The target was a glycosyltransferase subfamily 4-like N-terminal domain-containing protein from a marine sediment metagenome.

Target sequence: MKLKPGDFLVNINRGKDPWAVLRRWASGPYSHCFLYMGVLRLGATRYRACAGRMPMIFESYGRGASLRLLSERYGQKVVVMRLNKYRGRIPKVLREAIKLASDPQSHYDYYVIATHIIPWLILQKLHIPVPLKYHRNKLLVCGEACAEVFWRAGIEVVPKDIVPMPGDFVTGSDLLEEVGQGELAEEWV

The starting design was a 66-residue minibinder with two helices.

Starting sequence: QKYTKEEVEEMLDKAHDAFVDAMLKFLMASNDGDDDDEDLEDAQEDFIDKLEDFIILLAMYAAKNQ

In silico complex, binder last:
């Protein structure tokens, strides 16, 4: 499966261990959601041996809206939803996601910039290979921020009069269609 | 340094918009298989410049709130 910028990913809680059963009881079968932003190709044109591919996501969790690495979610079971219309507005969706994640008035989580982009810029000038893969599993409810990004782009993927839960994007949206499910992997980029 | 808090806020808003636009352009160029290496490198350099400006103004804004 190949992800496209603007794809919306929803975590599936399908485990049978007691912890997974508790999560399904508390929050249903869909535990988290995030927006695939595409890949930044750092140094790809000049330093191909040291070039980094930085596939990015937009998500909201304990510290608010942020841009993160897709690799933090590798190995998680997800359903991939894709807009069935208004795909010409995807650049606006990405713009609103960047804008919300970097808003100096409401959130100060510059994690991916401070921990990956800036160090990469420094190290690529020294021609040192930079490992941009990293895995981190953190599950939070994020439906409102993701819905807001689409709403600001003029796309009502879920009704504005509800509190969006991750499952509402899977079963409650006429504008999103499922393109696949599976264990999120680097090969999907 | 002689900028008011309100002047720094206005400069920060403009730097934020410029950063968002530059990051979007770099992201789109990164995902477009038809762009040549020069266009991608130009987008990356512009992104770096706007990121630096934005970070500097964030620091100035934080200093004014102390």
């Amino acid at each position: 499966m190949k992800l496209k910028p603007g794809d919306f990913l929803v975590n599936i809680n399908r485990g049978k261990d007691p912890w997974a059963v508790l999560r399904r009881w508390a929050s249903g079968p869909y535990s988290h959601c995030f927006l695939y932003m595409g890949v930044l190709r750092l140094g790809a044109t000049r330093y191909r041996a040291c070039a980094g591919r930085m596939p990015m996501i937009f998500e909201s969790y304990g510290r608010g809206a942020s841009l993160r690495l897709l690799s933090e979610r590798y190995g998680q079971k997800v359903v991939v939803m894709r807009l069935n219309k208004y795909r010409g507005r995807i650049p606006k969706v990405l713009r609103e996601a960047i804008k919300l994640a970097s808003d100096p008035q409401s959130h100060y989580d510059y994690y991916v910039i401070a921990t990956h982009i800036i160090p990469w810029l420094i190290l690529q000038k020294l021609h040192i290979p930079v490992p941009l893969k990293y895995h981190r599993n953190k599950l939070l409810v994020c439906g409102e921020a993701c819905a807001e990004v689409f709403w600001r782009a003029g796309i009502e993927v879920v009704p504005k009069d509800i509190v969006p839960m991750p499952g509402d994007f899977v079963t409650g949206s006429d504008l999103l269609e499922e393109v696949g499910q599976g264990e999120l992997a680097e090969e999907w980029v | 340094q002689k900028y008011t808090k309100e002047e720094v806020e206005e400069m920060l808003d403009k730097a934020h918009d410029a950063f968002v636009d530059a990051m979007l352009k770099f992201l789109m160029a990164s995902n477009d298989g038809d762009d040549d290496d020069e266009d991608l490198e130009d987008a990356q350099e512009d992104f770096i410049d706007k990121l630096e400006d934005f970070i500097i103004l964030l620091a100035m804004y934080a200093a004014k709130n102390q």

The site combined a target strand, Met37 to Leu42, with a helix and loop running from Pro91 to Gln105. Hydrophobic side chains lay between them, flanked by the basic Arg41, Arg95 and Lys99. The binder laid its first helix across this surface, while its second made more scattered contacts.

All structures and effects on binding here were computational judgments, not measurements. Each trial was compared with the parent sequence, the best design up to that point.

## Trial 1

The predicted effect of D21L/M23F/N31W/L40Y on binding was strongly negative. Binder Leu21 could not keep the salt bridge to target Arg95, and Trp31 gave up the hydrogen bond to the target's Val39 backbone, leaning instead on Pro91 and Leu94. Phe23 traded target Ile98 for Leu40. The binder shifted, perhaps because polar anchors had gone, and a new hydrogen bond from Tyr40 to target Arg41 did not compensate.

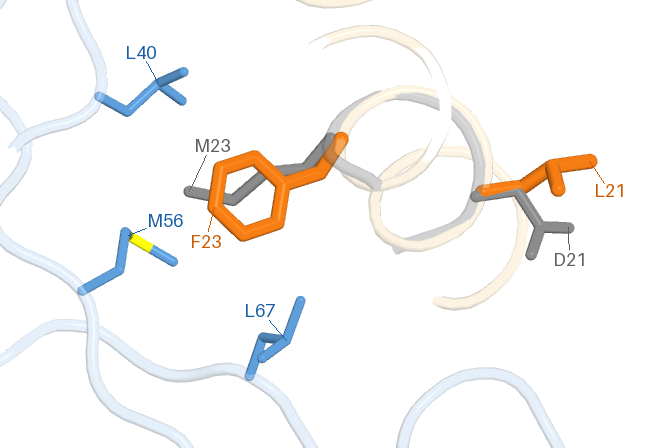
M23F and D21L near target Leu40, Met56 and Leu67, with the old binder laid onto the new pose (old side chains gray, new ones orange, target residues blue). Only one of the repeated predictions is pictured each time, with dashes for its possible hydrogen bonds; the text goes by what most predictions agree on, which may be fewer bonds.

## Trial 2

Compared with the parent sequence, the binder carrying L24Y/M28F/I48M showed a large loss of predicted affinity. Binder Tyr24 retained target Leu94 and Arg95 and added Pro91, but Phe28 lost Pro91 and Met48 lost Leu121. Two aromatic rings a helical turn apart may have fitted this surface poorly.

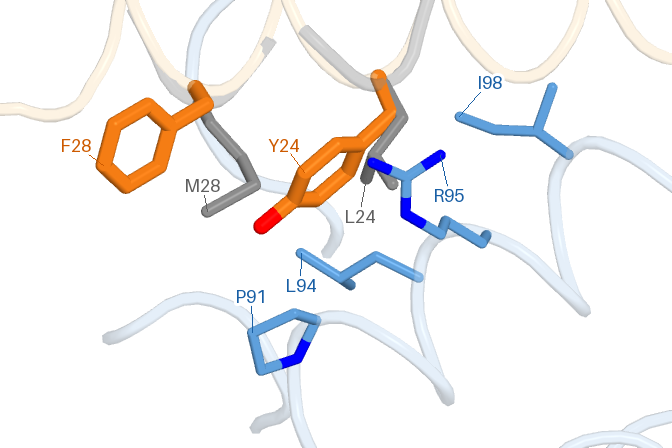
L24Y and M28F beside target Pro91, Leu94, Arg95 and Ile98.

## Trial 3

D17E/L24D/D37E/E41A seemed to diminish modelled affinity sharply, and no reliable binding arrangement emerged. Of the replaced binder residues, only Leu24 had been firmly engaged, against target Leu94 and Arg95. Burying a carboxylate is costly, making Asp24 the likeliest culprit.

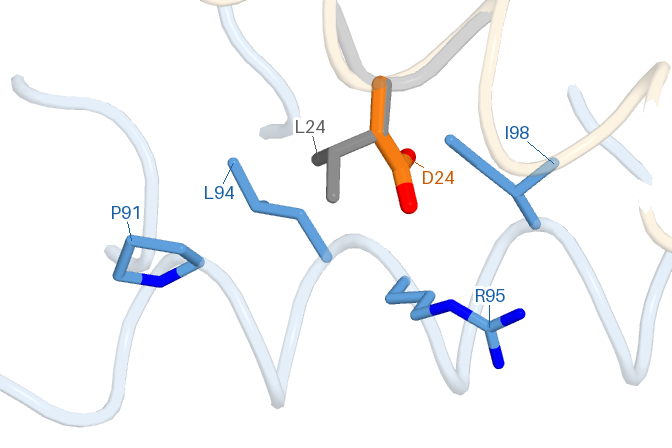
L24D laid onto the parent pose, near target Leu94, Arg95 and Ile98.

## Trial 4

The computed grip of the V20L/L24K/N31E/F54K variant loosened greatly, leaving its placement uncertain. Charges replaced binder Leu24 and Phe54, which had provided nonpolar packing. Glu31 also lacked the side-chain hydrogen-bond donor that asparagine could offer the target's Val39 backbone. Any of these could have contributed.

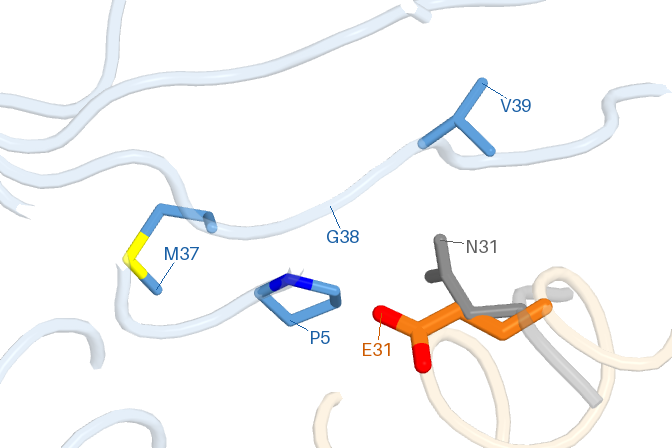
N31E laid onto the parent pose, near target Pro5, Gly38 and Val39.

## Trial 5

The predicted effect of L24V/A29F/F54Y was negative. The shorter binder Val24 touched target Pro91 but no longer reached Leu94, while Phe29 kept the backbone bond to Arg41. Tyr54 exchanged packing on target Pro104 for a hydrogen bond to the Ser102 backbone, which binder His16 lost. Thinner nonpolar packing may have outweighed a new salt bridge from binder Asp17 to target Arg95.

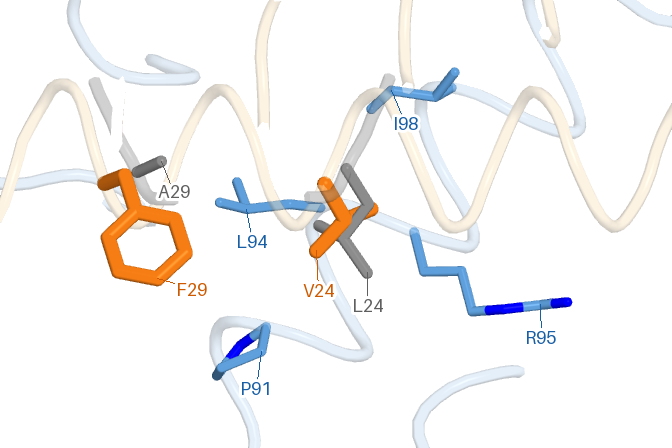
L24V and A29F, with target Pro91, Leu94, Arg95 and Ile98.

## Trial 6

Relative to the parent sequence, V20E/D37E/L58M/Y61R showed a loss of predicted affinity. Binder Glu20 added a salt bridge to target Arg95, and Arg61 bonded to the backbone of Pro104, which Met58 no longer touched. The contacts did not clearly explain the decline, though placing a charge against target Ile98 may have been costly.

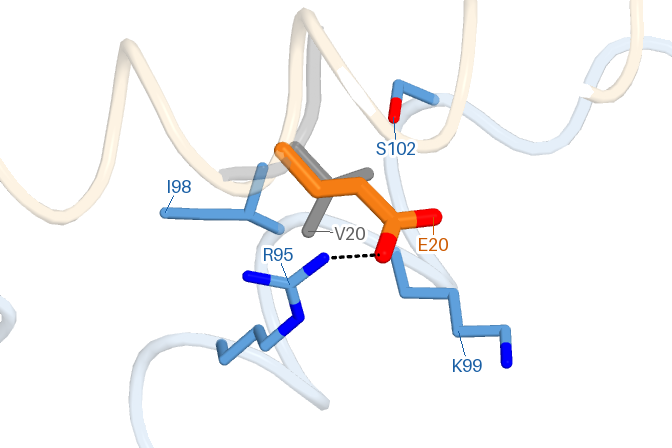
V20E among target Arg95, Ile98, Lys99 and Ser102.

## Trial 7

L12F/H16R/D17E/F54Y seemed to leave modelled affinity intact. Binder Arg16 preserved histidine's hydrogen bonds to target Ser102 and added one to the Lys99 backbone, suggesting that another donor could serve here. Phe12 still rested on target Pro104, Tyr54 bonded to the Ser102 backbone, and Glu17 found no lasting partner.

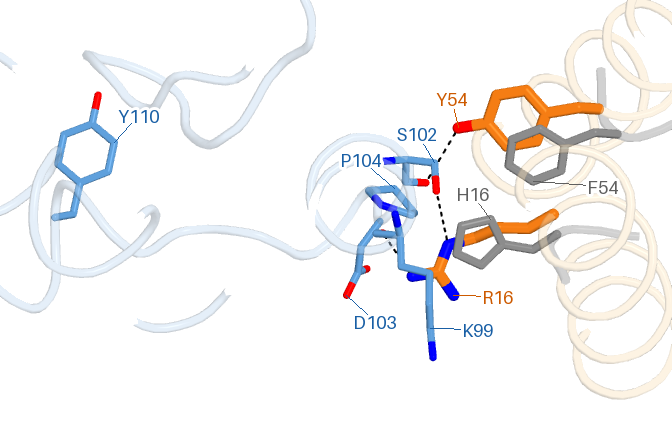
H16R and F54Y around target Lys99, Ser102, Asp103 and Pro104.

## Trial 8

The computed grip of the F26L/L27Y/D37S variant neither tightened nor loosened appreciably. Binder Tyr27 kept leucine's contacts along the target strand and extended to Met56 and Ile98. However, Leu26 lost target Leu42, and binder Ser30 lost one of its bonds to Arg41. Gains and losses may have cancelled.

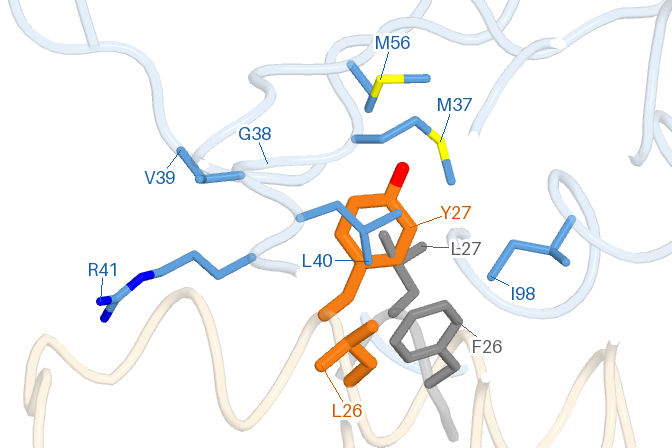
L27Y and F26L near the target strand from Met37 to Arg41, with Met56 and Ile98.

## Trial 9

The predicted effect of H16Q/M28E/I55V/L57M was negative. Binder Gln16 still formed hydrogen bonds, but lost the one to the target's Ser102 backbone, along with packing on Lys99 and Pro104. Glu28 only grazed target Pro91. Since binder positions 55 and 57 made no lasting contact, the other changes were the more plausible causes.

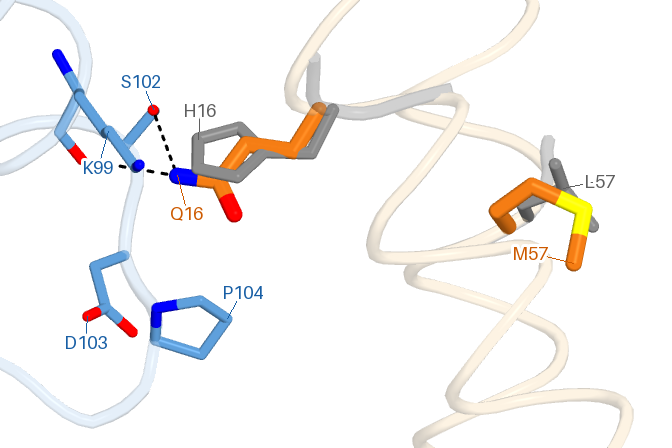
H16Q and L57M, with target Lys99, Ser102, Asp103 and Pro104.

## Trial 10

Compared with the parent sequence, the binder carrying Q1S/D17E/M28L/L58T showed a gain in predicted affinity. Binder Glu17, longer than aspartate, formed salt bridges with target Arg95 and Lys99. Leu28 kept the packing on target Pro91, Thr58 largely withdrew from Pro104, and Ser1 made no contact. The bridges were an attractive explanation, but D17E had formed none in trial 7 and was never tested alone. All four changes were carried forward as the new parent sequence.

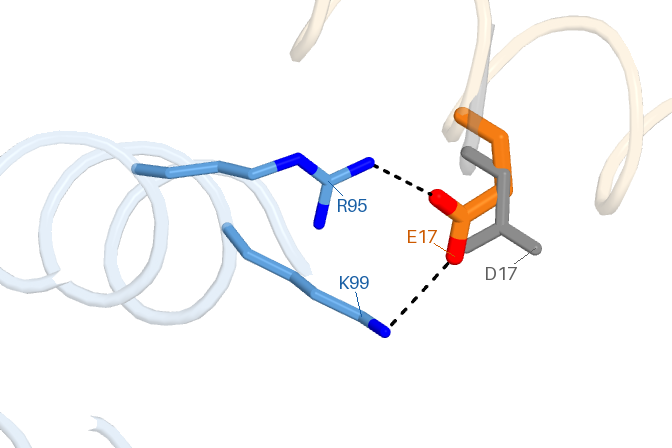
D17E beside target Arg95 and Lys99.

## Trial 11

K25R/Q44E/Y61W seemed to leave modelled affinity unchanged. Binder Glu44 kept the hydrogen bond to the target's Gly43 backbone and added bonds to Ala44 and Thr45, while Trp61 lost Gln105 and Arg25 stayed unengaged. Extra hydrogen bonds may have brought little because they had to compete with water. These changes were not retained.

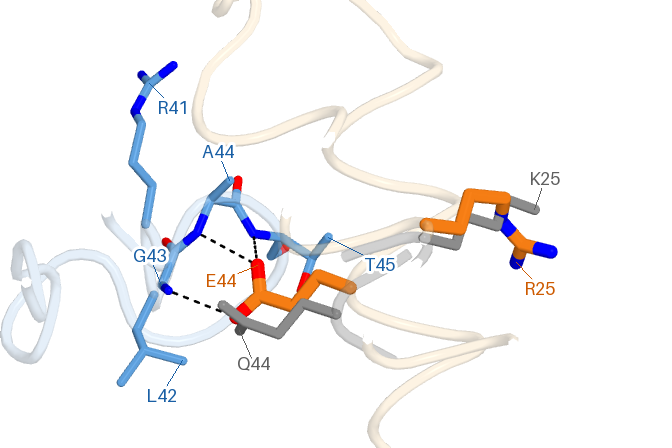
Q44E and K25R, with target Arg41 through Thr45.

## Trial 12

The computed grip of the V20Y/F26E/S30Q/N31T variant loosened greatly, and no dependable complex was predicted. Tyrosine put bulk where binder Val20 had nestled against target Arg95, Ile98 and Lys99, and glutamate replaced the ring covering target Leu40 and Leu42. Binder Ser30 and Asn31, both bonded to the target strand, changed too, so no single cause could be assigned.

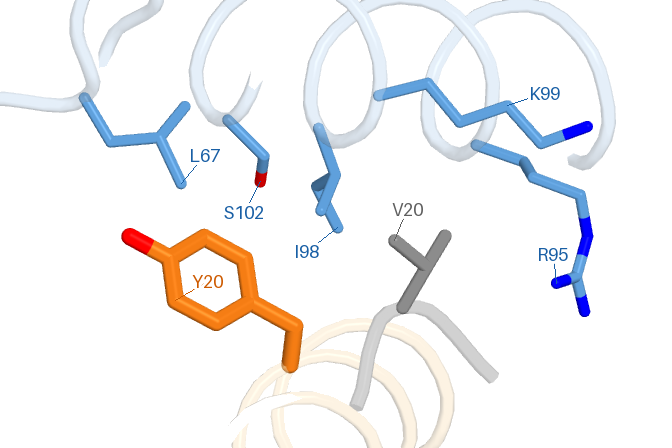
V20Y near target Leu67, Arg95, Ile98 and Lys99.

## Trial 13

The predicted effect of L27V/S30L/Q44L/T58V was strongly negative, with no trustworthy placement. Binder Ser30 and Gln44 had bonded to the target backbone at Arg41 and Gly43, which leucine side chains cannot do. Val27 also offered less reach toward target Met37 and Leu40. The hold on this strand and loop was probably undermined.

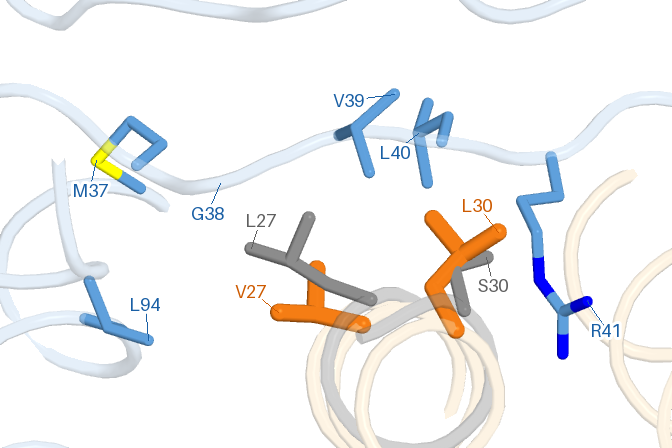
L27V and S30L laid onto the parent pose, along target Met37 through Arg41.

## Trial 14

Relative to the parent sequence, D21A/S30K/N31Q/E52L showed a large loss of predicted affinity and could not be placed with confidence. The changes removed the binder carboxylates paired with target Arg95 and Arg46, and put a lysine beside the like-charged Arg41. Gln31 kept an amide, but its added length may have misplaced it relative to target Val39.

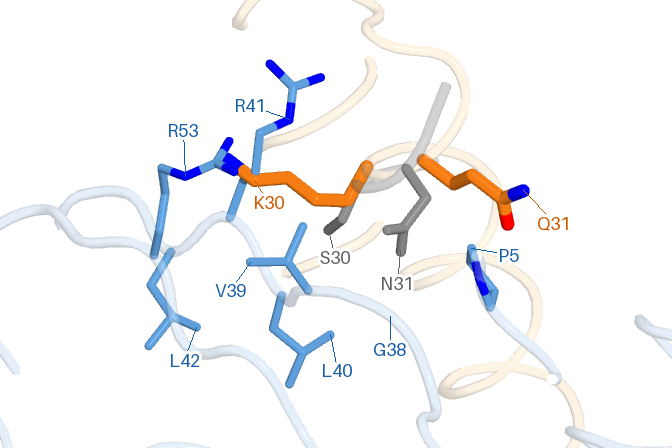
S30K and N31Q laid onto the parent pose, near target Pro5, Val39 and Arg41.

## Trial 15

D13E/N31F/L40M seemed to diminish modelled affinity. Binder Phe31 packed against target Pro5, Gly38 and Leu94, but could not hydrogen-bond to Val39. Met40 still touched target Arg41, and position 13 had hardly been involved. The missing bond was therefore the likeliest cause, consistent with every other replacement of binder Asn31.

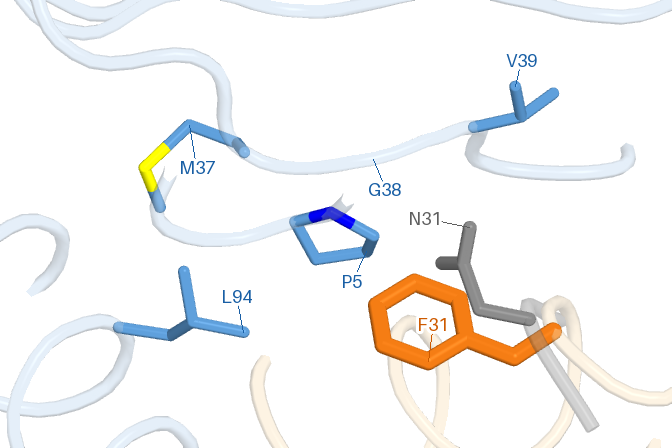
N31F among target Pro5, Gly38, Val39 and Leu94.

## Trial 16

The computed grip of the M23F/L24K/Q44S/L51I variant loosened greatly, and its position was unresolved. A rigid ring replaced the flexible binder Met23 against target Met56, Leu67 and Ile98, while Lys24 brought positive charge toward Arg95. Both changes had appeared in earlier large losses, though neither was isolated.

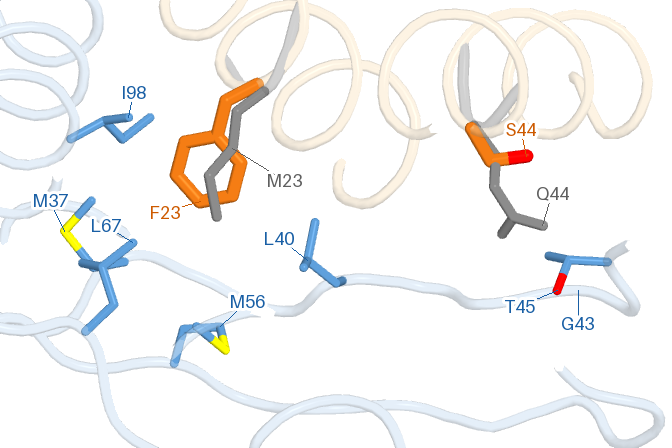
M23F and Q44S laid onto the parent pose, near target Gly43, Met56, Leu67 and Ile98.

## Trial 17

The predicted effect of D35V/Q44E/D53N was positive. Binder Glu44 kept the bond to target Gly43 and packed on Leu42 instead of Thr45. Val35 only brushed target Arg41, and Asn53 made no contact. Elsewhere, binder His16 gained a bond to the target's Lys99 backbone, and Ile48 met Arg46. Since Q44E had been part of a neutral variant in trial 11, the source of the gain was unclear. All three changes joined the parent sequence.

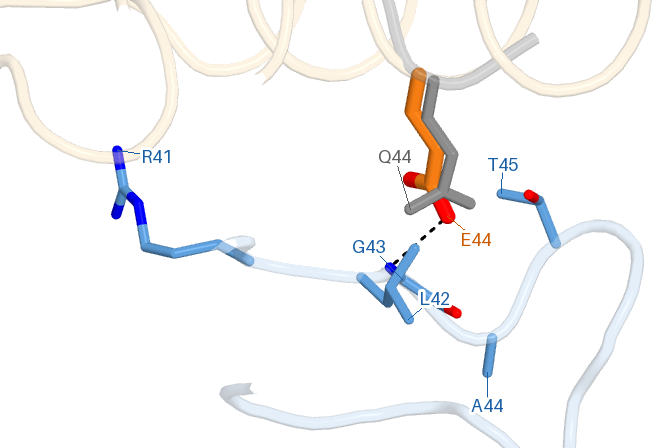
Q44E beside target Arg41 through Thr45.

## Trial 18

Compared with the parent sequence, the binder carrying H16N/L24W/L27W/E44L showed a large loss of predicted affinity, with no credible docked arrangement. Tryptophans at binder positions 24 and 27 may have crowded the region around target Leu94. The shorter Asn16 may also have missed target Ser102, and the Leu44 side chain could not bond to Gly43.

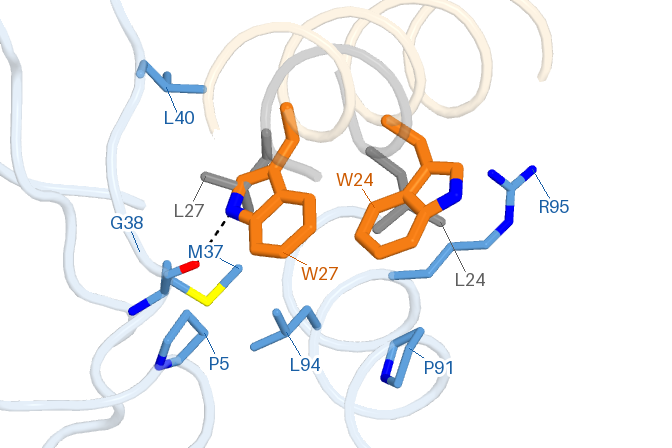
L27W and L24W near target Met37, Leu40, Leu94 and Arg95.

## What the predictions favored

The best design came from trial 17. It carried Q1S/D17E/M28L/D35V/Q44E/D53N/L58T, was predicted to bind better than the start, and had a confidently modelled interface.

Final sequence: SKYTKEEVEEMLDKAHEAFVDAMLKFLLASNDGDVDDEDLEDAEEDFIDKLENFIILTAMYAAKNQ

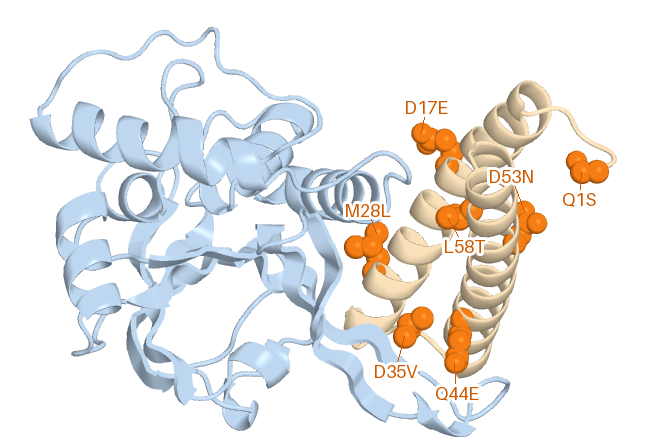
The final complex, with the target pale blue, the binder pale orange and side chains that differ from the start as orange spheres.

The predictions favored a nonpolar core of moderately sized side chains. Binder Val20, Met23, Leu24, Leu27 and Leu28 covered target Met37, Leu40, Leu67, Pro91, Leu94 and Ile98, while Phe26 lay on Leu40 and Leu42. Tyrosine was tolerated at binder position 27 alongside F26L, but every variant replacing Val20, Met23 or Leu24 fared worse.

Around that core, the predictions favored precisely placed polar groups: binder Ser30 and Asn31 for the target backbone at Arg41 and Val39, histidine or possibly arginine at position 16 for Ser102, and glutamate or glutamine at 44 for Gly43. Acidic residues complemented the basic rim, with binder Glu17 and Asp21 facing target Arg95, Glu17 also reaching Lys99, and Glu45, Asp49 and Glu52 facing Arg46. Binder Leu12 and Phe54 supplied nonpolar cover for target Pro104.

Because changes always came in groups, these preferences remained inferences. They argued against putting charge in the core, adding bulk at binder positions 20, 23 and 24, removing the acids that met the target's arginines, or replacing Ser30 and Asn31.